The starting design was a 65-residue helical minibinder set against a SigE family RNA polymerase sigma factor from Acidimicrobiales.

Target sequence: MATRPGAPPPPRPAPDFDAFYRDQWGPLVGLCRSIVGGSGTAEEVAQEALFRAHGRWSRVQMLDRPDLWVRRVATNLAISTWRRRRAEARANERHERRRPRPEAEAPEPDAALWDAVRALPRRQRAAVCLHYVDGLTTAEIGAVLGCGPSTVQTHLARARVALRDADLDRTARPDPHAAEEVHP

Starting binder: MSDFRKQIEKYLERLKGYDGAAAEKLRAYFRDILADRDREISDEEFDRVQSAFFSVVFRHALRER

In silico complex, binder last:
Amino acid sequence: MATRPGAPPPPRPAPDFDAFYRDQWGPLVGLCRSIVGGSGTAEEVAQEALFRAHGRWSRVQMLDRPDLWVRRVATNLAISTWRRRRAEARANERHERRRPRPEAEAPEPDAALWDAVRALPRRQRAAVCLHYVDGLTTAEIGAVLGCGPSTVQTHLARARVALRDADLDRTARPDPHAAEEVHP
Amino acid sequence: MSDFRKQIEKYLERLKGYDGAAAEKLRAYFRDILADRDREISDEEFDRVQSAFFSVVFRHALRER
């Protein structure tokens, strides 16, 4: 994102990091939760991304879109964390033989929708959330995900197909992940 | 303190494009929060707000696109 020196004066002094933190916390946690699953892990990832923005605040605040910068960091951290937790879950499942009780305790709104979203490949999952929850354009999402807008459009189109198919197939299908450990 | 009120204002603006009982209920809830200027919004309440907003928006997008 290129920014010209001498940009129009802000409506107030450039916001300090505390204001940025407050503005970004909610959206970042939501983004990270959609990628990683699990609220505690999502908050850790969002906090780490903001911590990195804080450590670079003199530069980040000068960007045209500091919000996109921090979303890119958060997405990368969430993808890495998601892969590690999937690997740990497979190893734990092999050791335990019975792994079902990840306490999906609190009622979530629309649990079937969230299950389908979490079954998406992680870039499609991130693109869906950035587009529909945050309202970002495909160009902005591309900046976050490190790909072109046409790739973002493909991610969104594939995500919508997969979610519609899962919604139509909501009738009581077993979860085969417990029996399927052939692929990483 | 987090500025959850600004985010709820943005969500309410986004909800203008959605029809249906769920969207109407959510708009009314957000308006009630915003009308009470002394209301504190906890992290837990904001998580529920965000999840509800996401569910409404996402289901609508699946039906429209």

All structures and binding effects described here were predicted by computer, not measured in a laboratory.

The binder's third helix made most of the contacts. Its Phe54 and Phe58 lay on a largely hydrophobic target patch that included Leu113, Trp114, Tyr132 and Val133, while its Asp47 and Arg59 formed salt bridges with target Arg33 and Asp110, respectively. From the first helix, binder Phe4 rested on target Trp25, and binder Arg14 hydrogen-bonded to the backbone of target Tyr132 and Val133. This design was the first lead.

## Mutant 1: Leu62→Phe

Swapping Leu62→Phe weakened the modelled interaction. Near the end of the third helix, the leucine had nestled against target Arg160, Leu163 and Arg164. A rigid ring may fit poorly there, but the mutant could not be placed reliably enough to tell.

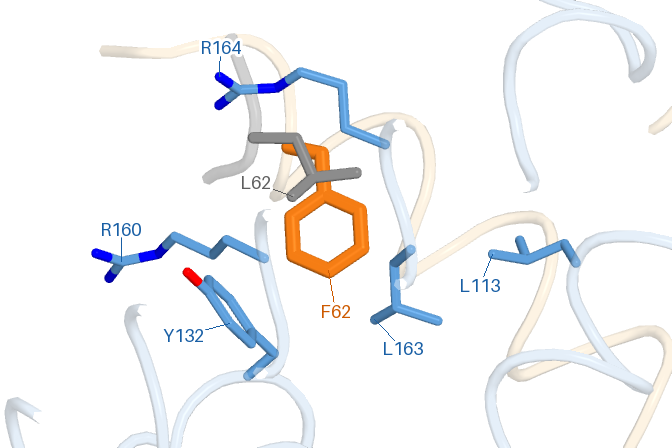
Leu62→Phe, with the old side chain in gray, the new in orange, and target residues including Arg160, Leu163 and Arg164 in blue. The close-ups each come from a single predicted structure, whose polar contacts are dashed; the discussion ignores those that don't recur across predictions.

## Mutant 2: Lys6→Arg

With Lys6→Arg in the first helix, the modelled interaction stayed about the same. Arginine formed a salt bridge with target Asp23, which lysine had only grazed. Exposed charge pairs compete with water, perhaps explaining why this one added little. The swap was not kept.

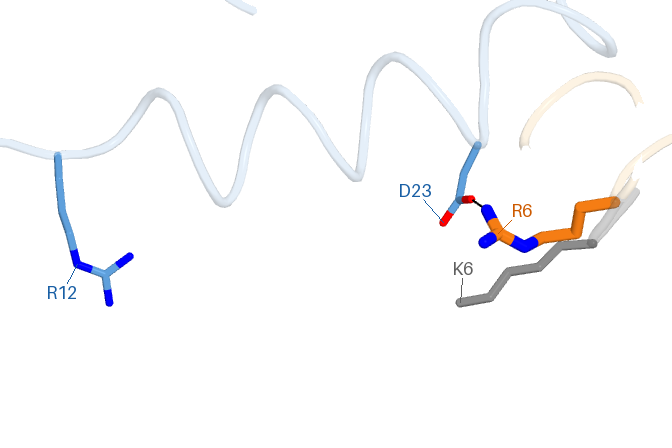
Lys6→Arg beside target Arg12 and Asp23.

## Mutant 3: Arg65→Asp

Arg65→Asp made no real difference to the modelled interaction. The binder's last residue went from brushing target Arg164 to forming a salt bridge with it, but a chain end may be too mobile to profit. The starting design remained the current lead.

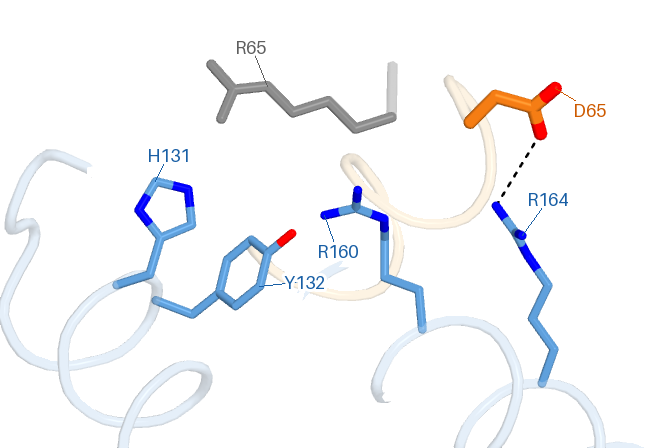
Arg65→Asp near target Arg160 and Arg164.

## Mutant 4: Arg65→Tyr

At the same position, Arg65→Tyr left the modelled strength essentially unchanged and was set aside. The ring lay against target Arg160, the residue's backbone hydrogen-bonded to target Arg164, and the binder shifted. New contacts alone did not guarantee a gain.

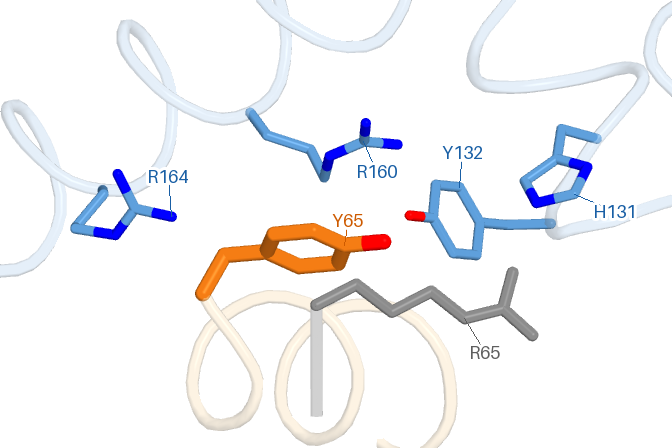
Arg65→Tyr with target Tyr132, Arg160 and Arg164.

## Mutant 5: Four C-terminal-half swaps

Gln50→Met + Phe54→Tyr + Ala61→Tyr + Arg65→Tyr gave a weaker modelled interaction. Methionine could not supply glutamine's hydrogen bonds to the backbone of target Gly26 and Gly30, and tyrosine added a hydroxyl at position 54 and bulk at 61. With no trustworthy placement of the mutant, the cause stayed open.

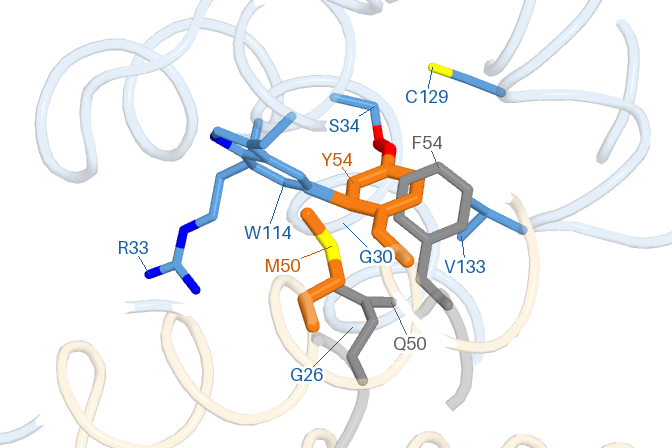
Phe54→Tyr and Gln50→Met among target Gly26, Gly30, Trp114 and Val133.

## Mutant 6: Met1→Ser

After Met1→Ser, the modelled interaction was much as before, so the current lead stood. Methionine had only skimmed target Arg22, and serine found no lasting partner, suggesting that this terminus contributed little.

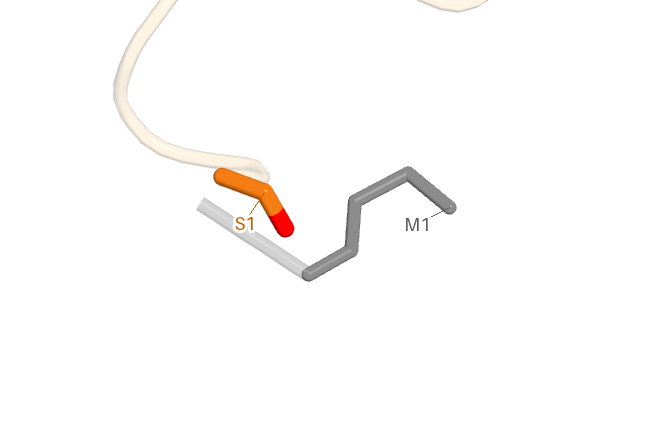
Met1→Ser, with the old binder overlaid on the new pose and no target residue near enough to draw.

## Mutant 7: Four third-helix swaps

Asp47→Gly + Gln50→Val + Ser51→Asp + Ser55→Val made the modelled interaction far stronger. The binder shifted, and the salt bridge to target Arg33 passed from position 47 to Asp51, which also leaned on target Trp114 and hydrogen-bonded to it through its own backbone. Val50 traded glutamine's hydrogen bonds for packing against target Gly30 and Arg33, while Val55 settled on target Asp110.

Compact side chains and a relocated charge plausibly seated the helix better, although no single swap could be credited. All four were carried forward in the current lead.

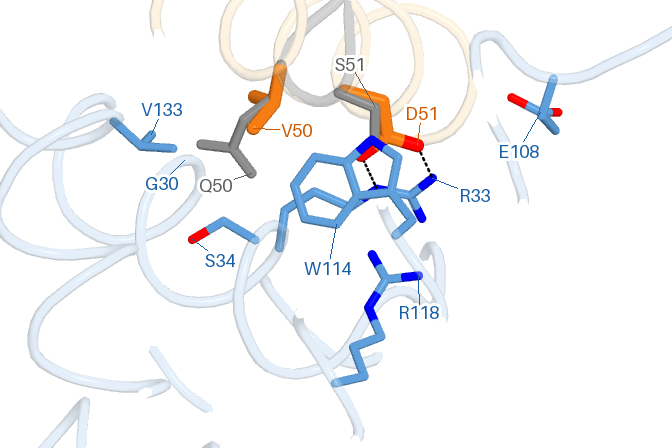
Gln50→Val and Ser51→Asp near target Gly30, Arg33 and Trp114, with the old binder overlaid on the new pose.

## Mutant 8: Positions 47, 54, 55 and 59

Under Gly47→Asp + Phe54→Leu + Val55→Leu + Arg59→Lys, the modelled interaction became far weaker. In the current lead, Phe54 reached target Leu113, Val117, Val128 and Tyr132, all of which leucine missed. Lys59 lost arginine's salt bridges to target Asp110 and Asp167. These losses probably outweighed the restored bridge from binder Asp47 to target Arg33.

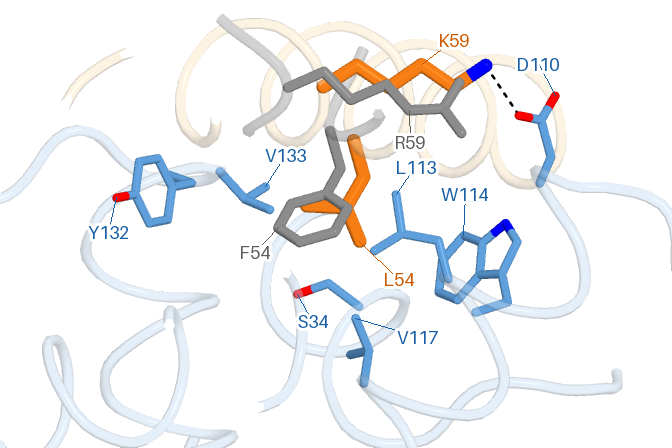
Phe54→Leu and Arg59→Lys with target Asp110, Leu113, Trp114 and Tyr132.

## Mutant 9: Positions 50, 51, 62 and 63

Val50→Leu + Asp51→Asn + Leu62→Gln + Arg63→Ala weakened the modelled interaction. Leu50 kept valine's partners, but neutral Asn51 gave up the salt bridge to target Arg33, hydrogen-bonding to target Glu108 and Trp114. Gln62 lost the packing on target Arg164 and Asp167, and Ala63 that on target Glu181. Any of these losses could have mattered.

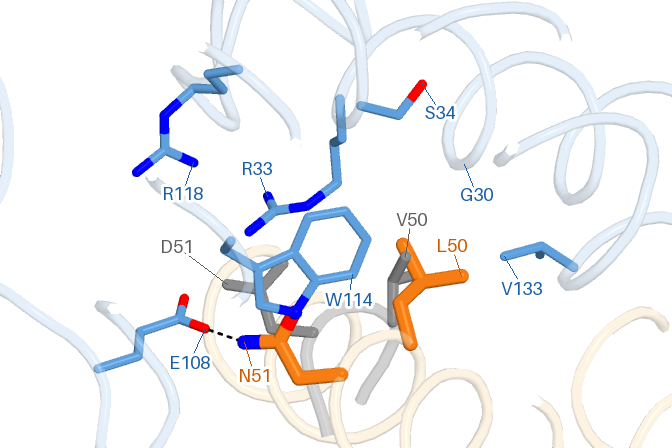
Val50→Leu and Asp51→Asn beside target Gly30, Arg33, Glu108 and Trp114.

## Mutant 10: Phe4→Glu

The single swap Phe4→Glu left the modelled interaction much weaker. This first-helix ring had rested on target Val29 and Glu43, whereas glutamate merely grazed target Trp25. Replacing a nonpolar surface with a negative charge near an acidic residue was the likely cost.

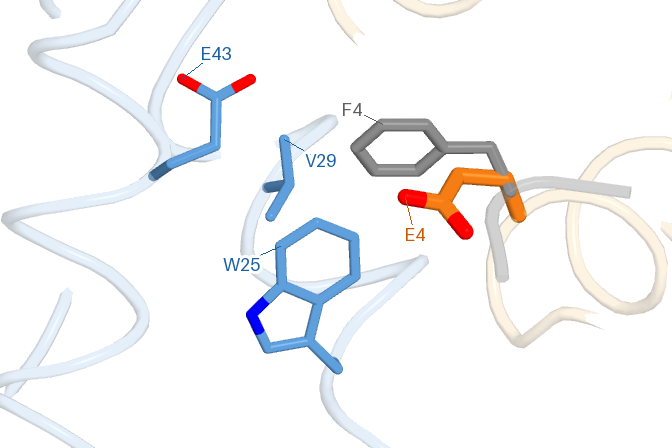
Phe4→Glu with target Trp25, Val29 and Glu43.

## Mutant 11: Ala61→Ser

With Ala61→Ser, the modelled interaction grew stronger. Alanine had sat against target Tyr132, while serine hydrogen-bonded to target Arg160. The binder shifted, and its Phe53 met target Val133. A small hydroxyl seemed to suit this polar rim of the hydrophobic patch, and Ser61 joined the current lead.

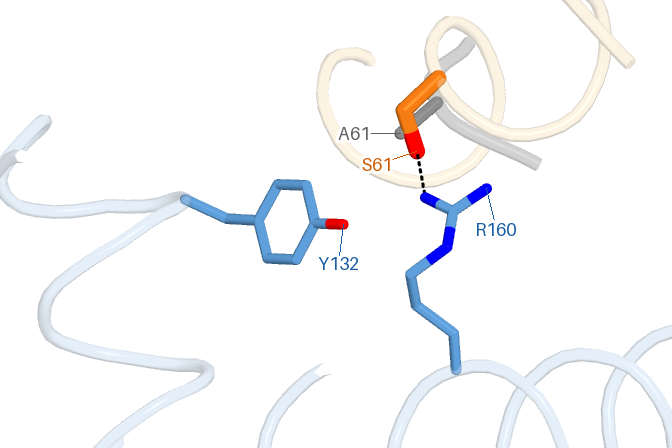
Ala61→Ser beside target Tyr132 and Arg160.

## Mutant 12: Arg14→Ile

Arg14→Ile produced a weaker modelled interaction. Short and nonpolar, isoleucine could not replace arginine's hydrogen bonds to the backbone of target Tyr132 and Val133. A new salt bridge between binder Lys6 and target Asp23 apparently did not compensate.

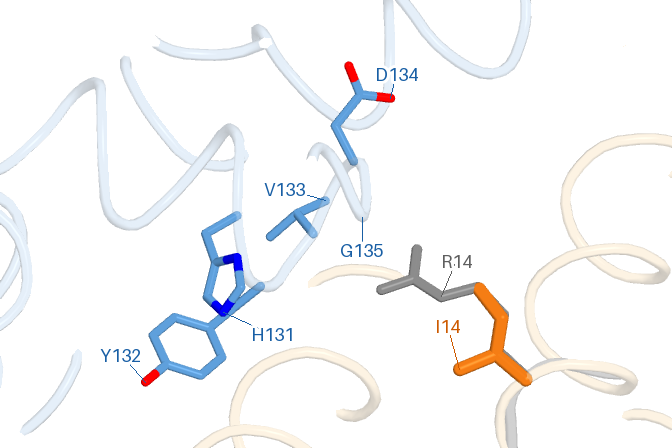
Arg14→Ile near target Tyr132, Val133 and Asp134.

## Mutant 13: Positions 3, 43, 57 and 62

Combining Asp3→Ile + Asp43→Arg + Val57→Lys + Leu62→Gln weakened the modelled interaction greatly. The binder sat differently altogether: position 57 left target Tyr132 for salt bridges with target Asp110 and Asp167, and position 62 moved from target Arg164 to Val133. A charge on the nonpolar face may have disfavored the earlier arrangement, though that swap was not tested alone.

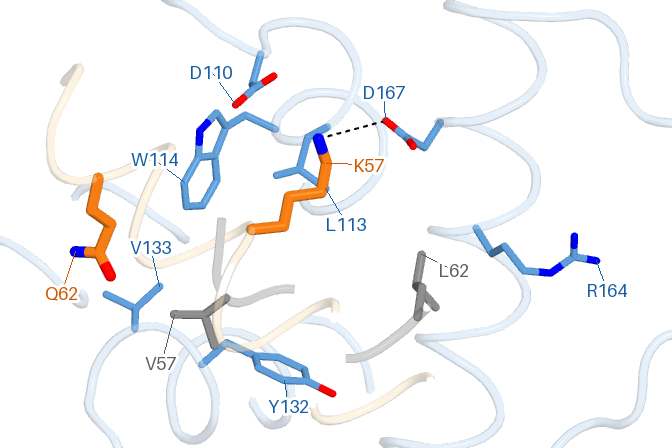
Val57→Lys and Leu62→Gln among target Asp110, Tyr132, Val133 and Asp167.

## Mutant 14: Asp3→Ser

Asp3→Ser kept the modelled interaction about level and was not adopted. Aspartate had lacked a steady partner, while serine touched and hydrogen-bonded to target Trp25. The contacts did not explain why this brought no gain.

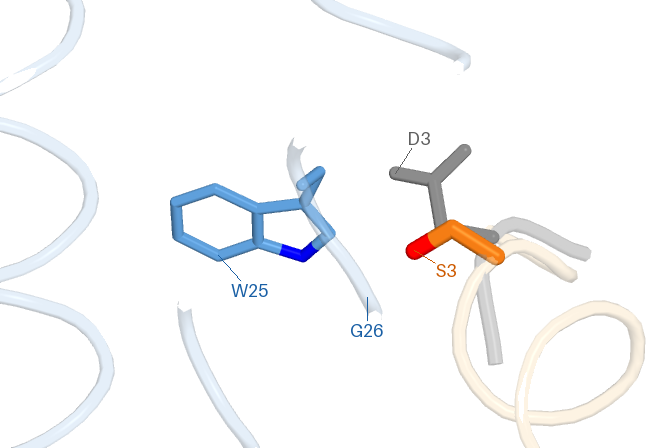
Asp3→Ser next to target Trp25 and Gly26.

## Mutant 15: Positions 10, 14, 43 and 54

For Lys10→Gln + Arg14→Gln + Asp43→Asn + Phe54→Leu, the modelled interaction was far weaker. Gln14 lost the hydrogen bonds to the target backbone, Leu54 held only target Ser34 and Val133, and binder Ser61 parted from target Arg160. Removing the like-charge pairing of binder Asp43 and target Glu43 was evidently not enough to offset the other changes.

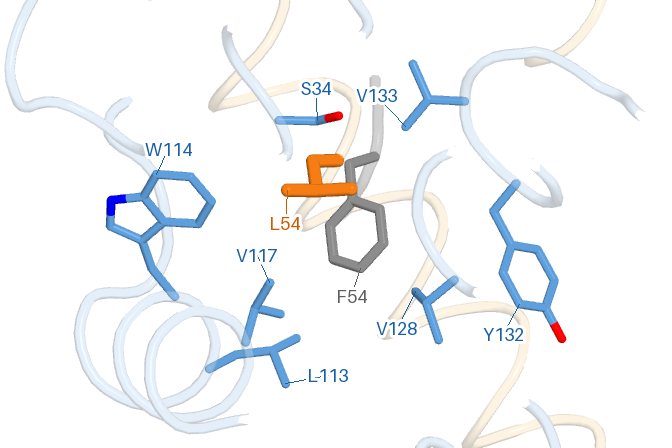
Phe54→Leu with target Ser34, Trp114, Tyr132 and Val133.

## Mutant 16: Positions 4, 54, 58 and 62

Phe4→Tyr + Phe54→Ile + Phe58→Trp + Leu62→Lys sharply weakened the modelled interaction. Tyr4 hydrogen-bonded to target Trp25, Trp58 spread across the hydrophobic patch, and Lys62 paired with target Asp167. Yet Ile54 lost much of phenylalanine's reach, and the bond from binder Ser61 to target Arg160 vanished as the binder shifted. A larger ring nearby may be no substitute for one at position 54.

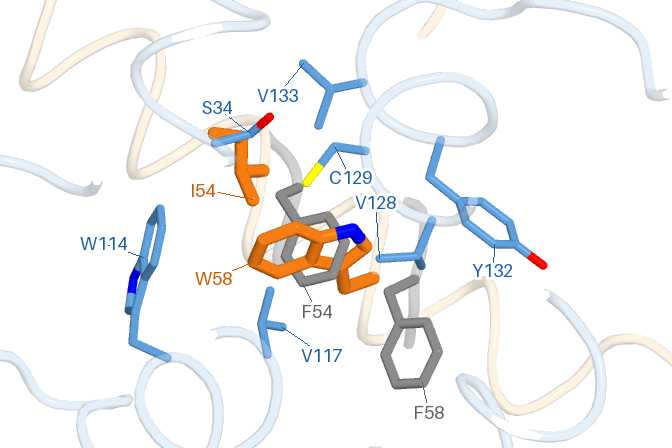
Phe58→Trp and Phe54→Ile against target Trp114, Val117, Tyr132 and Val133.

## Mutant 17: Ser42→Thr

Ser42→Thr had no appreciable effect on the modelled interaction and was not retained. Neither side chain at this loop position made lasting contact with the target.

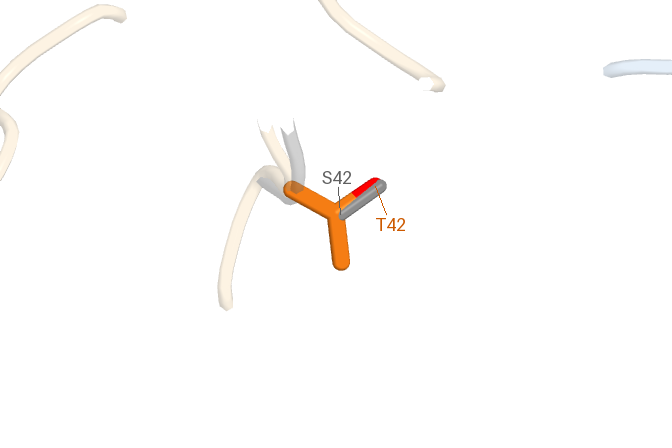
Ser42→Thr, with no target residue close enough to show.

## The resulting design

The best design was mutant 11, carrying Asp47→Gly + Gln50→Val + Ser51→Asp + Ser55→Val + Ala61→Ser. Its interface was confidently predicted, and its modelled interaction was far stronger than the starting design's.

Final binder: MSDFRKQIEKYLERLKGYDGAAAEKLRAYFRDILADRDREISDEEFGRVVDAFFVVVFRHSLRER

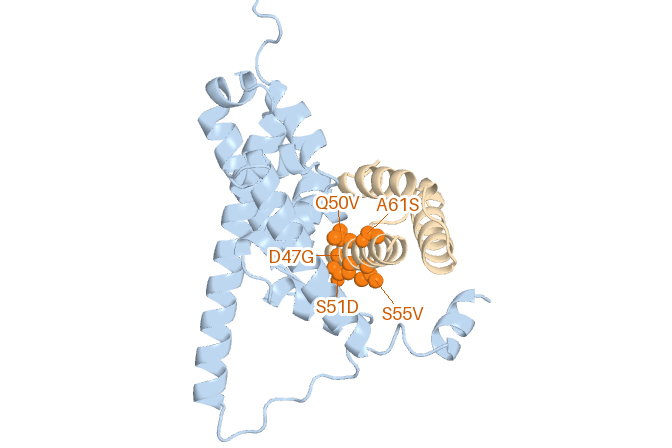
The final complex, with the target pale blue, the binder pale orange and the changed side chains as orange spheres.

## What this target wants

The predictions favored a nonpolar third-helix face, with binder Phe54, Val57 and Phe58 covering the patch around target Leu113, Trp114 and Tyr132. Around it, they favored compact Val50 and Val55, an acid at 51 for target Arg33, arginine at 59 for target Asp110 and Asp167, and a small hydroxyl at 61 for target Arg160. Of these, only Ser61 was tested alone. Single swaps also supported keeping a hydrophobic ring at binder position 4, a long hydrogen-bond donor at 14, and leucine over phenylalanine at 62.

Every mutant that replaced Phe54 fared worse, as did the one with a charge at 57, though always alongside other swaps. The predictions argued for avoiding those changes and an acid at position 4, and for expecting little from extra polar contacts near the binder's ends.